Let me begin with the patch of the target that our binder covers. It is partly strand, with Y18, V20, V29, M31 and V40 offering mostly greasy side chains. Beside them a loop runs from G32 to L37, pushing F34 and M35 forward between the acids D33 and E36. More charge is scattered around: D15 and D22 are negative, K27 and K52 positive.

The target is a DUF2187 domain-containing protein from Bacillales, possibly just one domain of it. The binder is an antibody Fv, a heavy-chain and a light-chain variable domain, each numbered straight along its own sequence. Every structure and every outcome I describe is computed, not measured, so whether any of these designs really binds is unknown.

The target sequence: MSVNEFFDWKINLDDELYAVIDEKARKMVVMGDFMELTAVLWLDRNDVLQLKPTWDCVISIDDATKQITIRSAASLNMKEEC
The starting design: VH: QVQLVQSGAEVKKPGSSVKVSCKASGGTLSNSVVSWVRQAPGQGLEWMGWIYVEYGIANYAQKFQGRVIITADESSNTAYMELNSLKSEDTAVYYCAKAGGFYRDGRGYVDGSRLDIWGQGTMVTVSS VL: DIVLTQTPLSLPVSLGDQASISCRSSQSLLLKSGETSLHWYLQKPGQSPKLLIYKVSNRASGVPDRFSGSGSGTDFTLKISRVEAEDLGVYFCSQMLKPPSYTFGAGTKLELK

Co-folded model of the target and the binder:
Amino acid sequence: MSVNEFFDWKINLDDELYAVIDEKARKMVVMGDFMELTAVLWLDRNDVLQLKPTWDCVISIDDATKQITIRSAASLNMKEEC
Amino acid sequence: QVQLVQSGAEVKKPGSSVKVSCKASGGTLSNSVVSWVRQAPGQGLEWMGWIYVEYGIANYAQKFQGRVIITADESSNTAYMELNSLKSEDTAVYYCAKAGGFYRDGRGYVDGSRLDIWGQGTMVTVSS
Amino acid sequence: DIVLTQTPLSLPVSLGDQASISCRSSQSLLLKSGETSLHWYLQKPGQSPKLLIYKVSNRASGVPDRFSGSGSGTDFTLKISRVEAEDLGVYFCSQMLKPPSYTFGAGTKLELK
């Protein structure tokens, strides 16, 4: 797992996943092998975190600690998760 | 099939900036990664950066960080590369290239590791 | 930084010859998925580069079967079984193991003797 800071949030990613953050645009993309898109995160105009997952990820959210964990469905041998 | 057409050749003075455009036809750039690669005369290929067009997120090679800005305009289906503070060693042909993709489960995916479609190149000459 | 070293830098041939071009990486290009982020491009004189082979051994659309790629880990080879005039130009290998960067080899010029 790697930890990526995105404003007040900690984004925990599986080892094969990585993030590219654009703080000016208030956006983050999470990608896997070959830059395959896994999820997109952004802060909306009300500073509320938004998340759009793909078909290939499993996401858990802990609002109390402001943590999100993103795992590839292939990494977990799961189908139709996300 | 997607085709990429770049803006015309430019002659620039040192210290100035250049902005090269890359317009797609036959398909959208919105679900694509576009990379910019340059080639100095008689030299090899040098990657400059990429943009994930739909999300407007760009990333740059360390050598160009701070001097290059890569953007896209989805409404005109056009990507741009701006290189600032030009020097004579920036004389090169500048290419845009669209990443490959594949289709899975009714969705399109970007394979950003390979550059399938290349523009014709834009010669930028920097001379005093 | 991942360095790709191509050999030879110049490869003079006669038409009909077999050609072999090497690309060596300073570290393994094997992804956790089991895929390998190594691609080959051909730049013909006066033209833009074109994708030839992706992920070591897969021919891009329209690429003749006289082109083949092989290798694993750090050592990769592009072979042309019977060189034709349209095959002349500069061959580049490339990699993207971990974004944000692509790295290219210096190129191998396939040219007539």

In each trial we make changes to the incumbent, the best design so far, and compare the two.

The first trial pairs heavy-chain Y55W, in CDR-H2, with light-chain K32R, in CDR-L1. Y55 bonds through its backbone to target K27 and lies against V29, L37 and V40; K32 forms a salt bridge with target D15. Status of Y55W/K32R: predicted affinity is about the same, and the incumbent stays. W55 keeps the K27 bond and V40 but trades its other neighbors for W42 and K52, while R32 moves to E16. Both swaps preserve character, aromatic for aromatic and positive for positive, which may be why little changes.

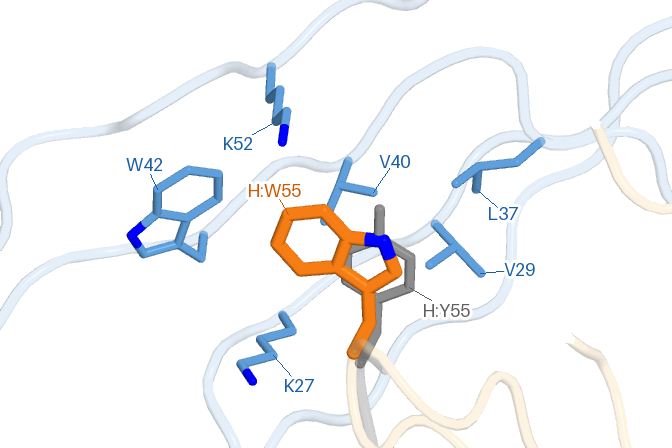
Heavy-chain Y55W, with the old side chain in gray, the new one in orange, and target residues including K27, V40 and W42 in blue. In every panel, a dashed line is a polar contact in that particular model; only those that persist from model to model count as bonds in the text.

Next come heavy-chain I57V, in CDR-H2, and light-chain L31K, in CDR-L1. I57 spreads over target V20, D22, K27, M28 and V29, and L31 sits against D33 and F34. The entry for I57V/L31K reads: improved binder, by prediction, and it becomes the incumbent. V57 keeps only K27 and V29. K31 stays by D33 and F34 and adds a side-chain hydrogen bond to the backbone of D33. A positive charge plausibly suits that acidic neighbor, though the trial can't separate the two changes.

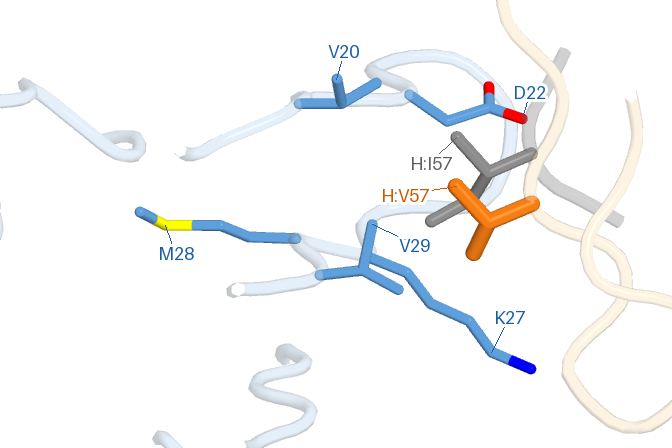
Heavy-chain I57V beside target V20, D22, K27, M28 and V29.

Now three heavy-chain changes: Y52H in CDR-H2, with G101L and Y103R in CDR-H3. Y52 lies on target V29 and L37, and its side chain hydrogen-bonds to the backbone of M35. G101 only grazes E80 and E81; Y103 pairs backbone to backbone with K79 and rests on E81. The Y52H/G101L/Y103R variant shows far poorer predicted binding, so the incumbent stays. H52 just reaches L37, and L101 finds no steady contact. R103 does gain a salt bridge with E81, but that apparently doesn't compensate. Histidine's smaller ring may simply cover less than tyrosine's.

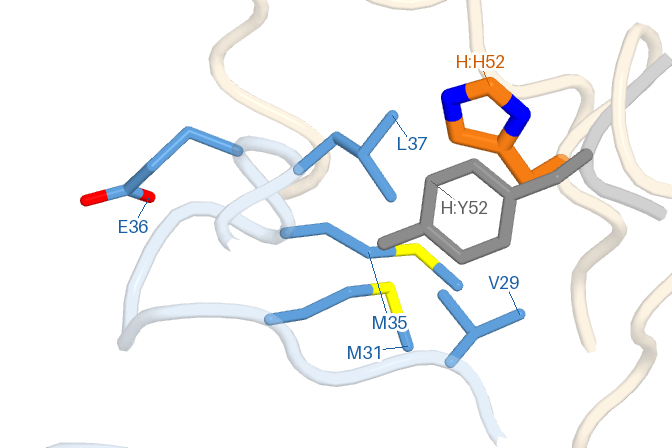
Heavy-chain Y52H near target V29, M31, M35, E36 and L37.

Staying in CDR-H3, we try heavy-chain F102H and Y109K. F102 leans on target E36 and M78, and Y109 on W55. Status of F102H/Y109K: predicted affinity improves, and this is the new incumbent. Oddly, neither new side chain holds a steady target contact. Heavy-chain Y103 now reaches L37, while light-chain K32 loses its salt bridge with D15. The contacts don't explain the gain.

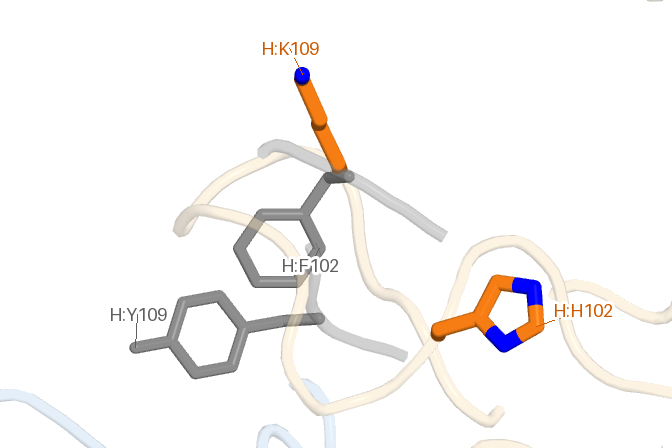
Heavy-chain F102H and Y109K, the old binder laid onto the new pose, with no target residue close enough to be drawn.

Then heavy-chain W50L, in CDR-H2, joins heavy-chain G112S, in CDR-H3, and light-chain K31Q. W50 covers target V20, M31 and M35. G112 pairs backbone to backbone with F34, and K31 holds the backbone of D33 and lies along F34. The entry for W50L/G112S/K31Q is a heavily impaired binder, by prediction, and the incumbent stays. The model doesn't settle on a trustworthy pose, so there are no new contacts to read. Leucine lacks tryptophan's broad aromatic surface, which may contribute, but three changes arrive together.

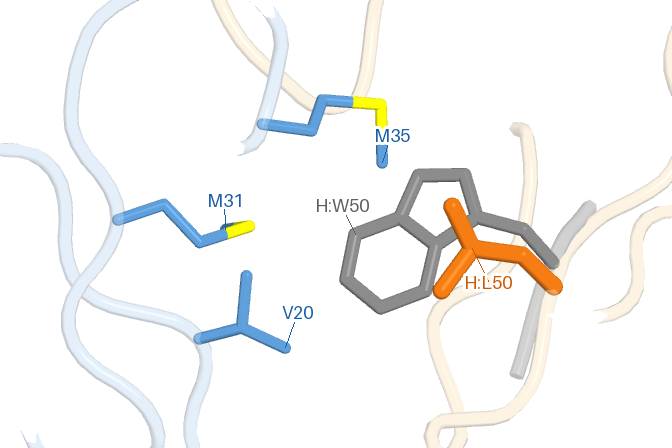
Heavy-chain W50L at target V20, M31 and M35.

Two light-chain changes follow: K31D, and Y102R in CDR-L3. K31 still bonds to the backbone of target D33 and touches F34; Y102 has no steady target contact. The K31D/Y102R variant shows far poorer predicted binding, and the incumbent is kept. D31 loses both partners, and R102 only brushes M35. An acid placed near the acid D33 probably meets repulsion where lysine finds attraction.

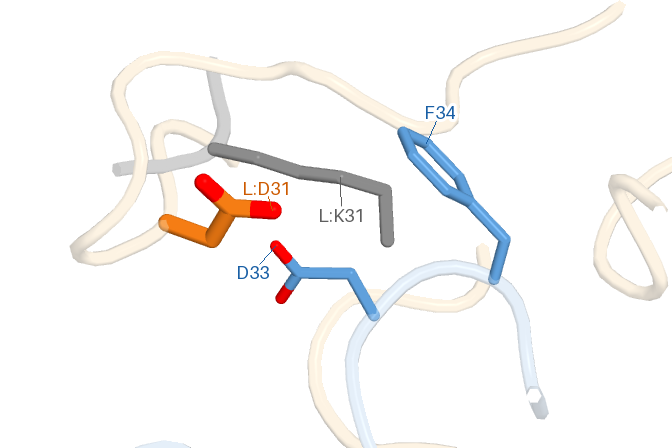
Light-chain K31D by target D33 and F34.

What about heavy-chain R104L, in CDR-H3, with light-chain S33N, in CDR-L1? R104 sits uncomfortably close to target K52, like charge near like charge, and S33 only skims F34. Status of R104L/S33N: predicted affinity drops sharply from the incumbent, which stays. L104 has no steady contact, and N33 merely skims D33. Light-chain K31 swaps its bond to the D33 backbone for a salt bridge with that residue, and light-chain P99 lets D33 go. Removing a like-charge clash ought to help, so the contacts leave this result unexplained.

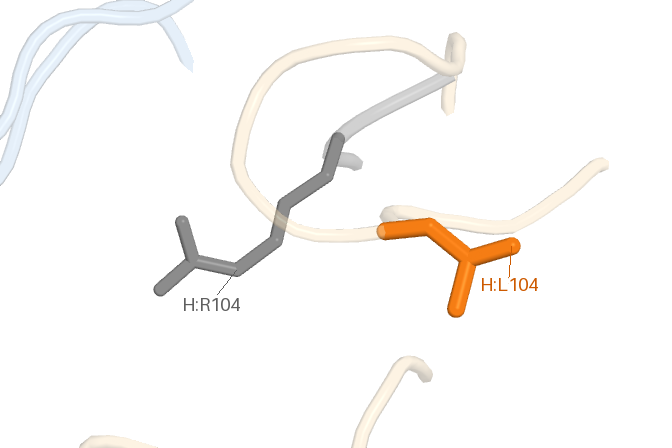
Heavy-chain R104L, the old binder laid onto the new pose, with no target residue close enough to be drawn.

Back to CDR-H2 for heavy-chain Y52N, paired with light-chain P99T in CDR-L3. Y52 now covers target V29, M35 and L37 and still bonds to the backbone of M35. P99 touches Y18, M31, D33 and M35. The entry for Y52N/P99T: a far weaker binder than the incumbent, by prediction, so nothing carries forward. N52 hardly meets M31, T99 keeps only Y18, and the whole pose shifts. Asparagine has no aromatic ring to lay over this greasy patch, a likely part of the loss.

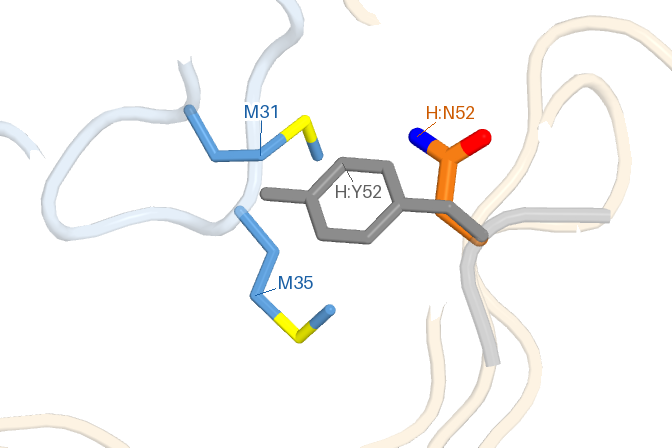
Heavy-chain Y52N near target M31 and M35, the old binder laid onto the new pose.

In CDR-H3 again, we test heavy-chain Y103R and R107G. Y103 rests on target L37, and R107 forms a salt bridge with E36. The Y103R/R107G variant shows far poorer predicted binding; the incumbent stays. Neither new residue has a steady target contact, and light-chain K31 also loses its bond to the backbone of D33. Glycine has no side chain with which to answer the charge on E36, which may account for some of the damage.

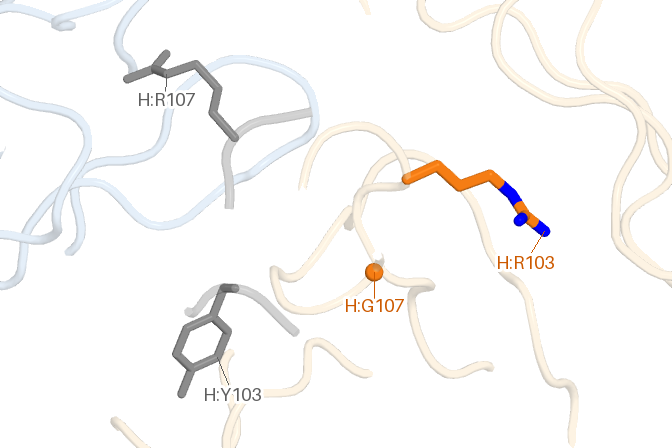
Heavy-chain R107G and Y103R, the old binder laid onto the new pose, with no target residue close enough to be drawn.

Three neighbors in CDR-H2 change next: heavy-chain Y55M, A58V and N59M. Y55 bonds through its backbone to target K27 and covers L37 and V40. A58 lightly meets V20 and D22, and N59 sits on V20. Status of Y55M/A58V/N59M: predicted affinity falls far below the incumbent, which we keep. No reliable pose emerges, so the new contacts are unknown. The loss of an aromatic ring at 55 could matter, as could the added bulk at 58; the trial can't tell us which.

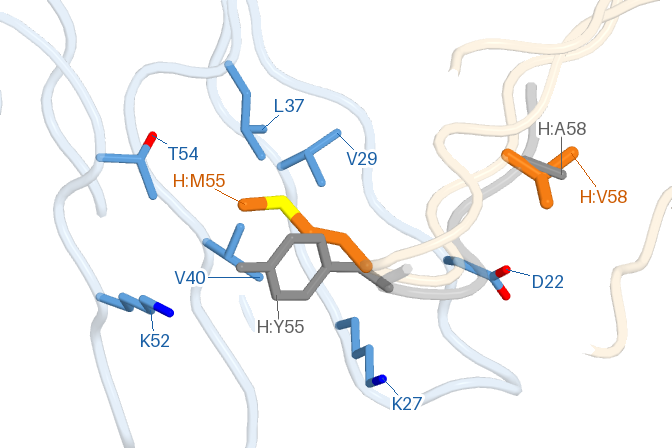
Heavy-chain Y55M and A58V, the variant laid onto the earlier design's pose, near target D22, K27, V29, L37 and V40.

Heavy-chain Y52R now comes with heavy-chain R107Y. Y52 has its cover over V29, M35 and L37 and its bond to the M35 backbone; R107 has its salt bridge with target E36. The entry for Y52R/R107Y is a badly impaired binder, by prediction, and the incumbent holds. R52 keeps only L37, and Y107 turns to K79. The pair gives up an aromatic ring at one site and a positive charge facing E36 at the other, and either loss could hurt.

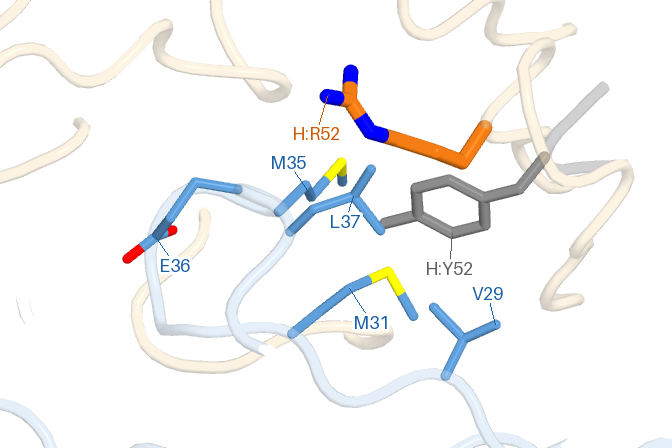
Heavy-chain Y52R near target V29, M31, M35, E36 and L37.

Next, heavy-chain V57Y and R107M. V57 nestles against target K27 and V29, and R107 again pairs with E36. The V57Y/R107M variant shows far poorer predicted binding, so we return to the incumbent. There is no dependable pose to inspect. Tyrosine is much larger than valine and may not fit, while methionine can't replace arginine's charge.

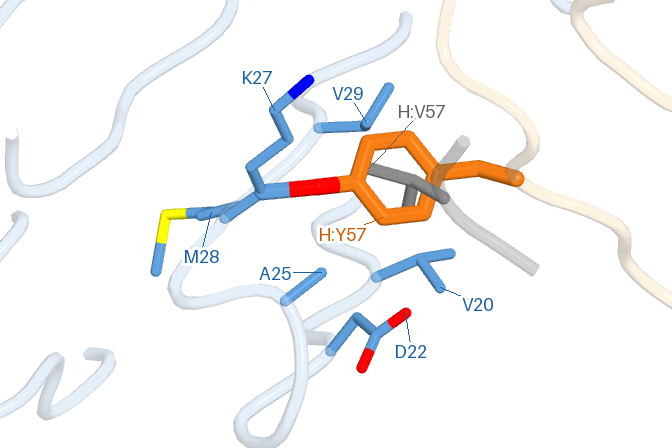
Heavy-chain V57Y near target V20, D22, A25, K27, M28 and V29.

A gentler change at the same place is heavy-chain V57I, which restores the starting residue, here with R107G. The old contacts are the same: V57 on target K27 and V29, R107 bridged to E36. Status of V57I/R107G: predicted affinity diminishes, plainly but not drastically, and the incumbent stays. I57 reaches further, adding V20 and M28, while G107 touches nothing steadily. The lost charge pair with E36 may outweigh the extra greasy contact.

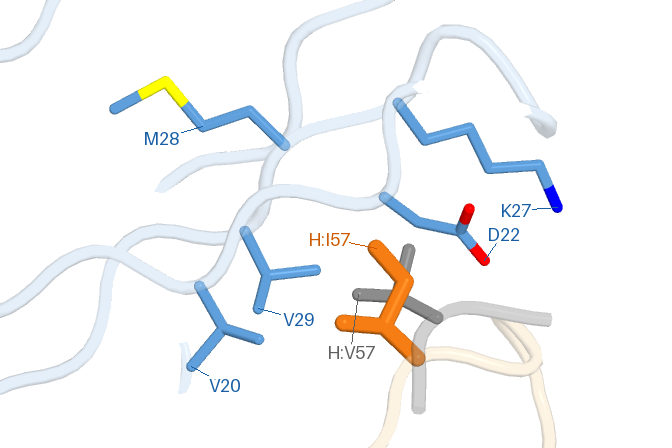
Heavy-chain V57I beside target V20, D22, K27, M28 and V29.

We now combine heavy-chain D105Y and V110H, in CDR-H3, with light-chain S101T, in CDR-L3. Of the old residues, only V110 has a steady target contact, with E36. The entry for D105Y/V110H/S101T: improved binder, by prediction, and the new incumbent. H110 still rests on E36, and Y105 and T101 touch nothing steadily. Elsewhere, heavy-chain V57 picks up D22. That is too little to explain the gain, or to say which change brings it.

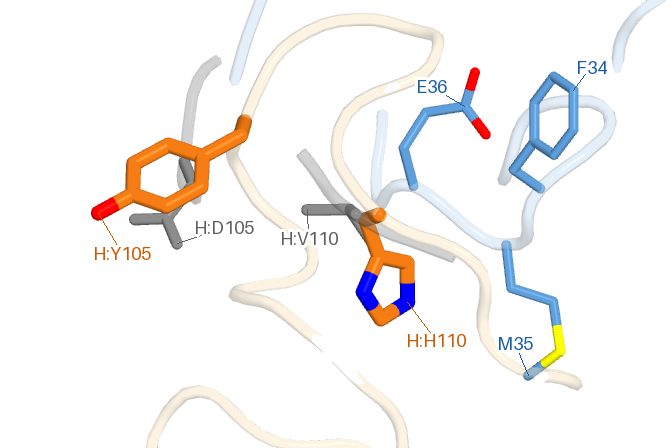
Heavy-chain V110H and D105Y near target F34, M35 and E36.

On to heavy-chain N59V and D111Y with light-chain P100S. N59 and P100 both lie on target V20, and D111 rests on F34 from CDR-H3. The N59V/D111Y/P100S variant shows far poorer predicted binding, and the incumbent stays. V59 moves to V29 and M31, Y111 pairs with the F34 backbone and meets M35, and S100 hardly reaches V20. The pose shifts, and heavy-chain W50 loses V20 and M31. Tyrosine's bulk in place of aspartate may drive some of that.

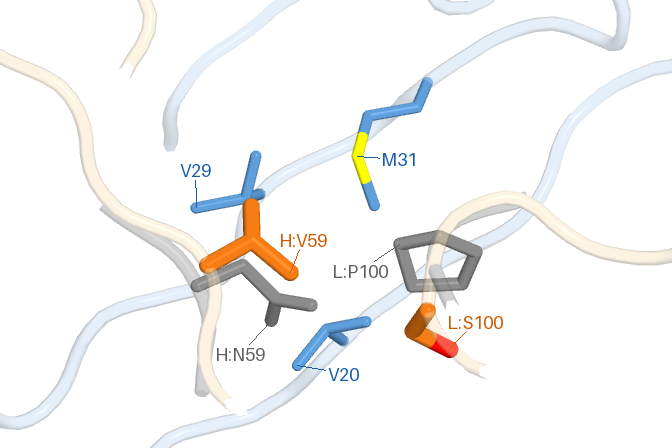
Heavy-chain N59V and light-chain P100S near target V20, V29 and M31, the old binder laid onto the new pose.

Heavy-chain A58M and light-chain S33I come next. A58 now makes a backbone hydrogen bond to target D22; S33 only skims F34. Status of A58M/S33I: predicted affinity is far lower than the incumbent's, which remains. M58 loses that bond and just grazes V20 and D22, while I33 finds only glancing contacts. Methionine's extra bulk may keep the backbone from D22.

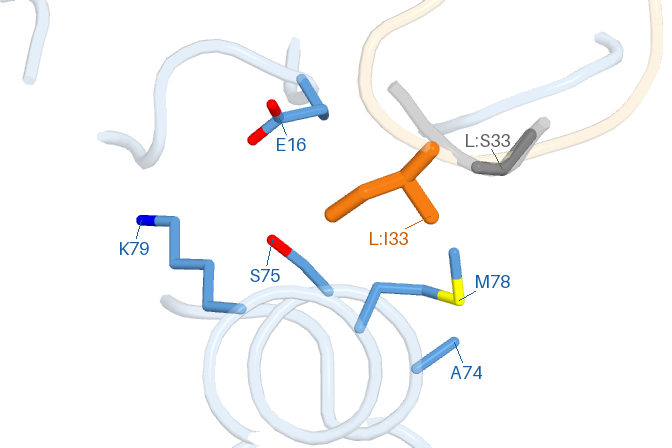
Light-chain S33I near target E16, A74, S75, M78 and K79, the old binder laid onto the new pose.

Another three-way trial joins heavy-chain R104K and D111N with light-chain E35R, in CDR-L1. R104 is near target K52, and both D111 and E35 lie against F34. The entry for R104K/D111N/E35R: an impaired binder, by prediction, and the incumbent stays. K104 barely meets T54 and W55, N111 holds F34 and adds C82, and R35 keeps F34. Light-chain K32 even regains its salt bridge with D15, so the contacts don't account for the loss.

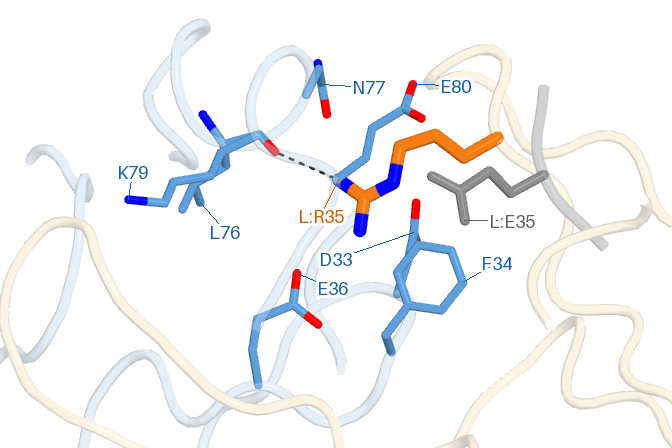
Light-chain E35R near target D33, F34, E36, L76, N77, K79 and E80.

Finally, light-chain E35F and P99W. E35 rests on target F34, and P99 touches Y18, M31, D33 and M35. The E35F/P99W variant shows poorer predicted binding, and the incumbent stands. F35 keeps F34, but W99 holds only M31. Tryptophan's bulk may fit less snugly than compact proline.

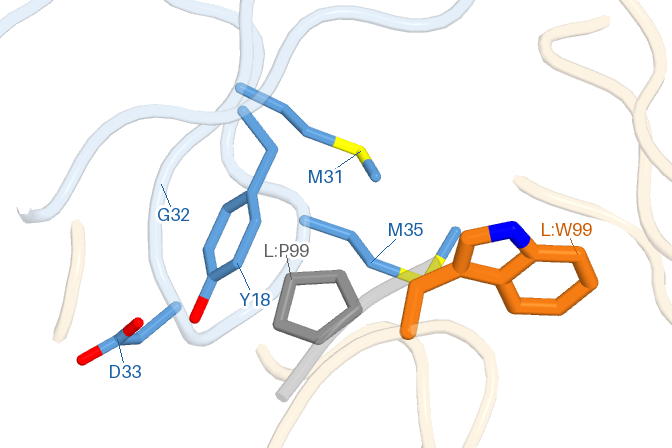
Light-chain P99W near target Y18, M31, G32, D33 and M35.

So the overall best is the D105Y/V110H/S101T design, predicted to bind far better than the start. Along the way it also collects heavy-chain I57V, F102H and Y109K and light-chain L31K.

The final design: VH: QVQLVQSGAEVKKPGSSVKVSCKASGGTLSNSVVSWVRQAPGQGLEWMGWIYVEYGVANYAQKFQGRVIITADESSNTAYMELNSLKSEDTAVYYCAKAGGHYRYGRGKHDGSRLDIWGQGTMVTVSS VL: DIVLTQTPLSLPVSLGDQASISCRSSQSLLKKSGETSLHWYLQKPGQSPKLLIYKVSNRASGVPDRFSGSGSGTDFTLKISRVEAEDLGVYFCSQMLKPPTYTFGAGTKLELK

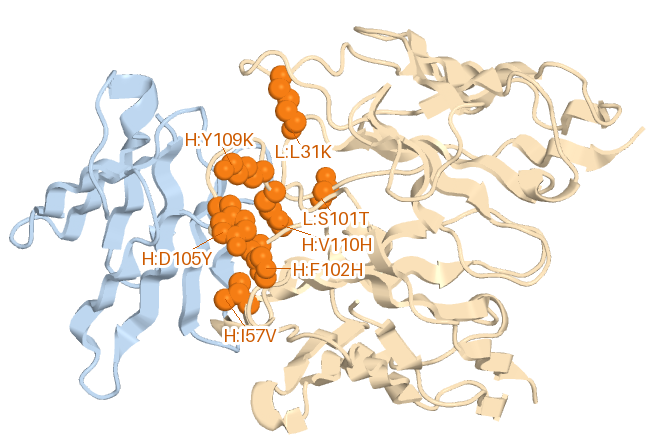
The whole final complex, target in pale blue and binder in pale orange, with the side chains that differ from the start as orange spheres.

What does this target want from a binder? On the heavy chain, the predictions favor aromatic cover over the strands and the M35 loop. Y52 is the clearest case: histidine, asparagine and arginine all come out far worse, though always with other changes alongside. Position 55 accepts tyrosine or tryptophan; W50 is best kept, on thinner evidence. Position 57 favors a small greasy residue such as valine, and 58 seems to want to stay small, with its backbone near D22.

Facing E36, the predictions favor arginine at heavy-chain 107. Glycine, tyrosine and methionine all appear in losing trials, never alone. Keeping Y103, R104 and D111 is also the safer choice, though the contacts don't explain why R104 matters. Elsewhere in CDR-H3, positions 102, 105, 109 and 110 can change profitably even without new target contacts.

On the light chain, lysine at 31 suits D33 and F34, and an acid there looks especially unwise. Proline at 99 is favored over threonine or tryptophan, and E35 over arginine or phenylalanine, again with partners involved. Above all, avoid trading away the ring at 52 or the positive charge facing E36, and don't assume that more contacts mean a better predicted binder.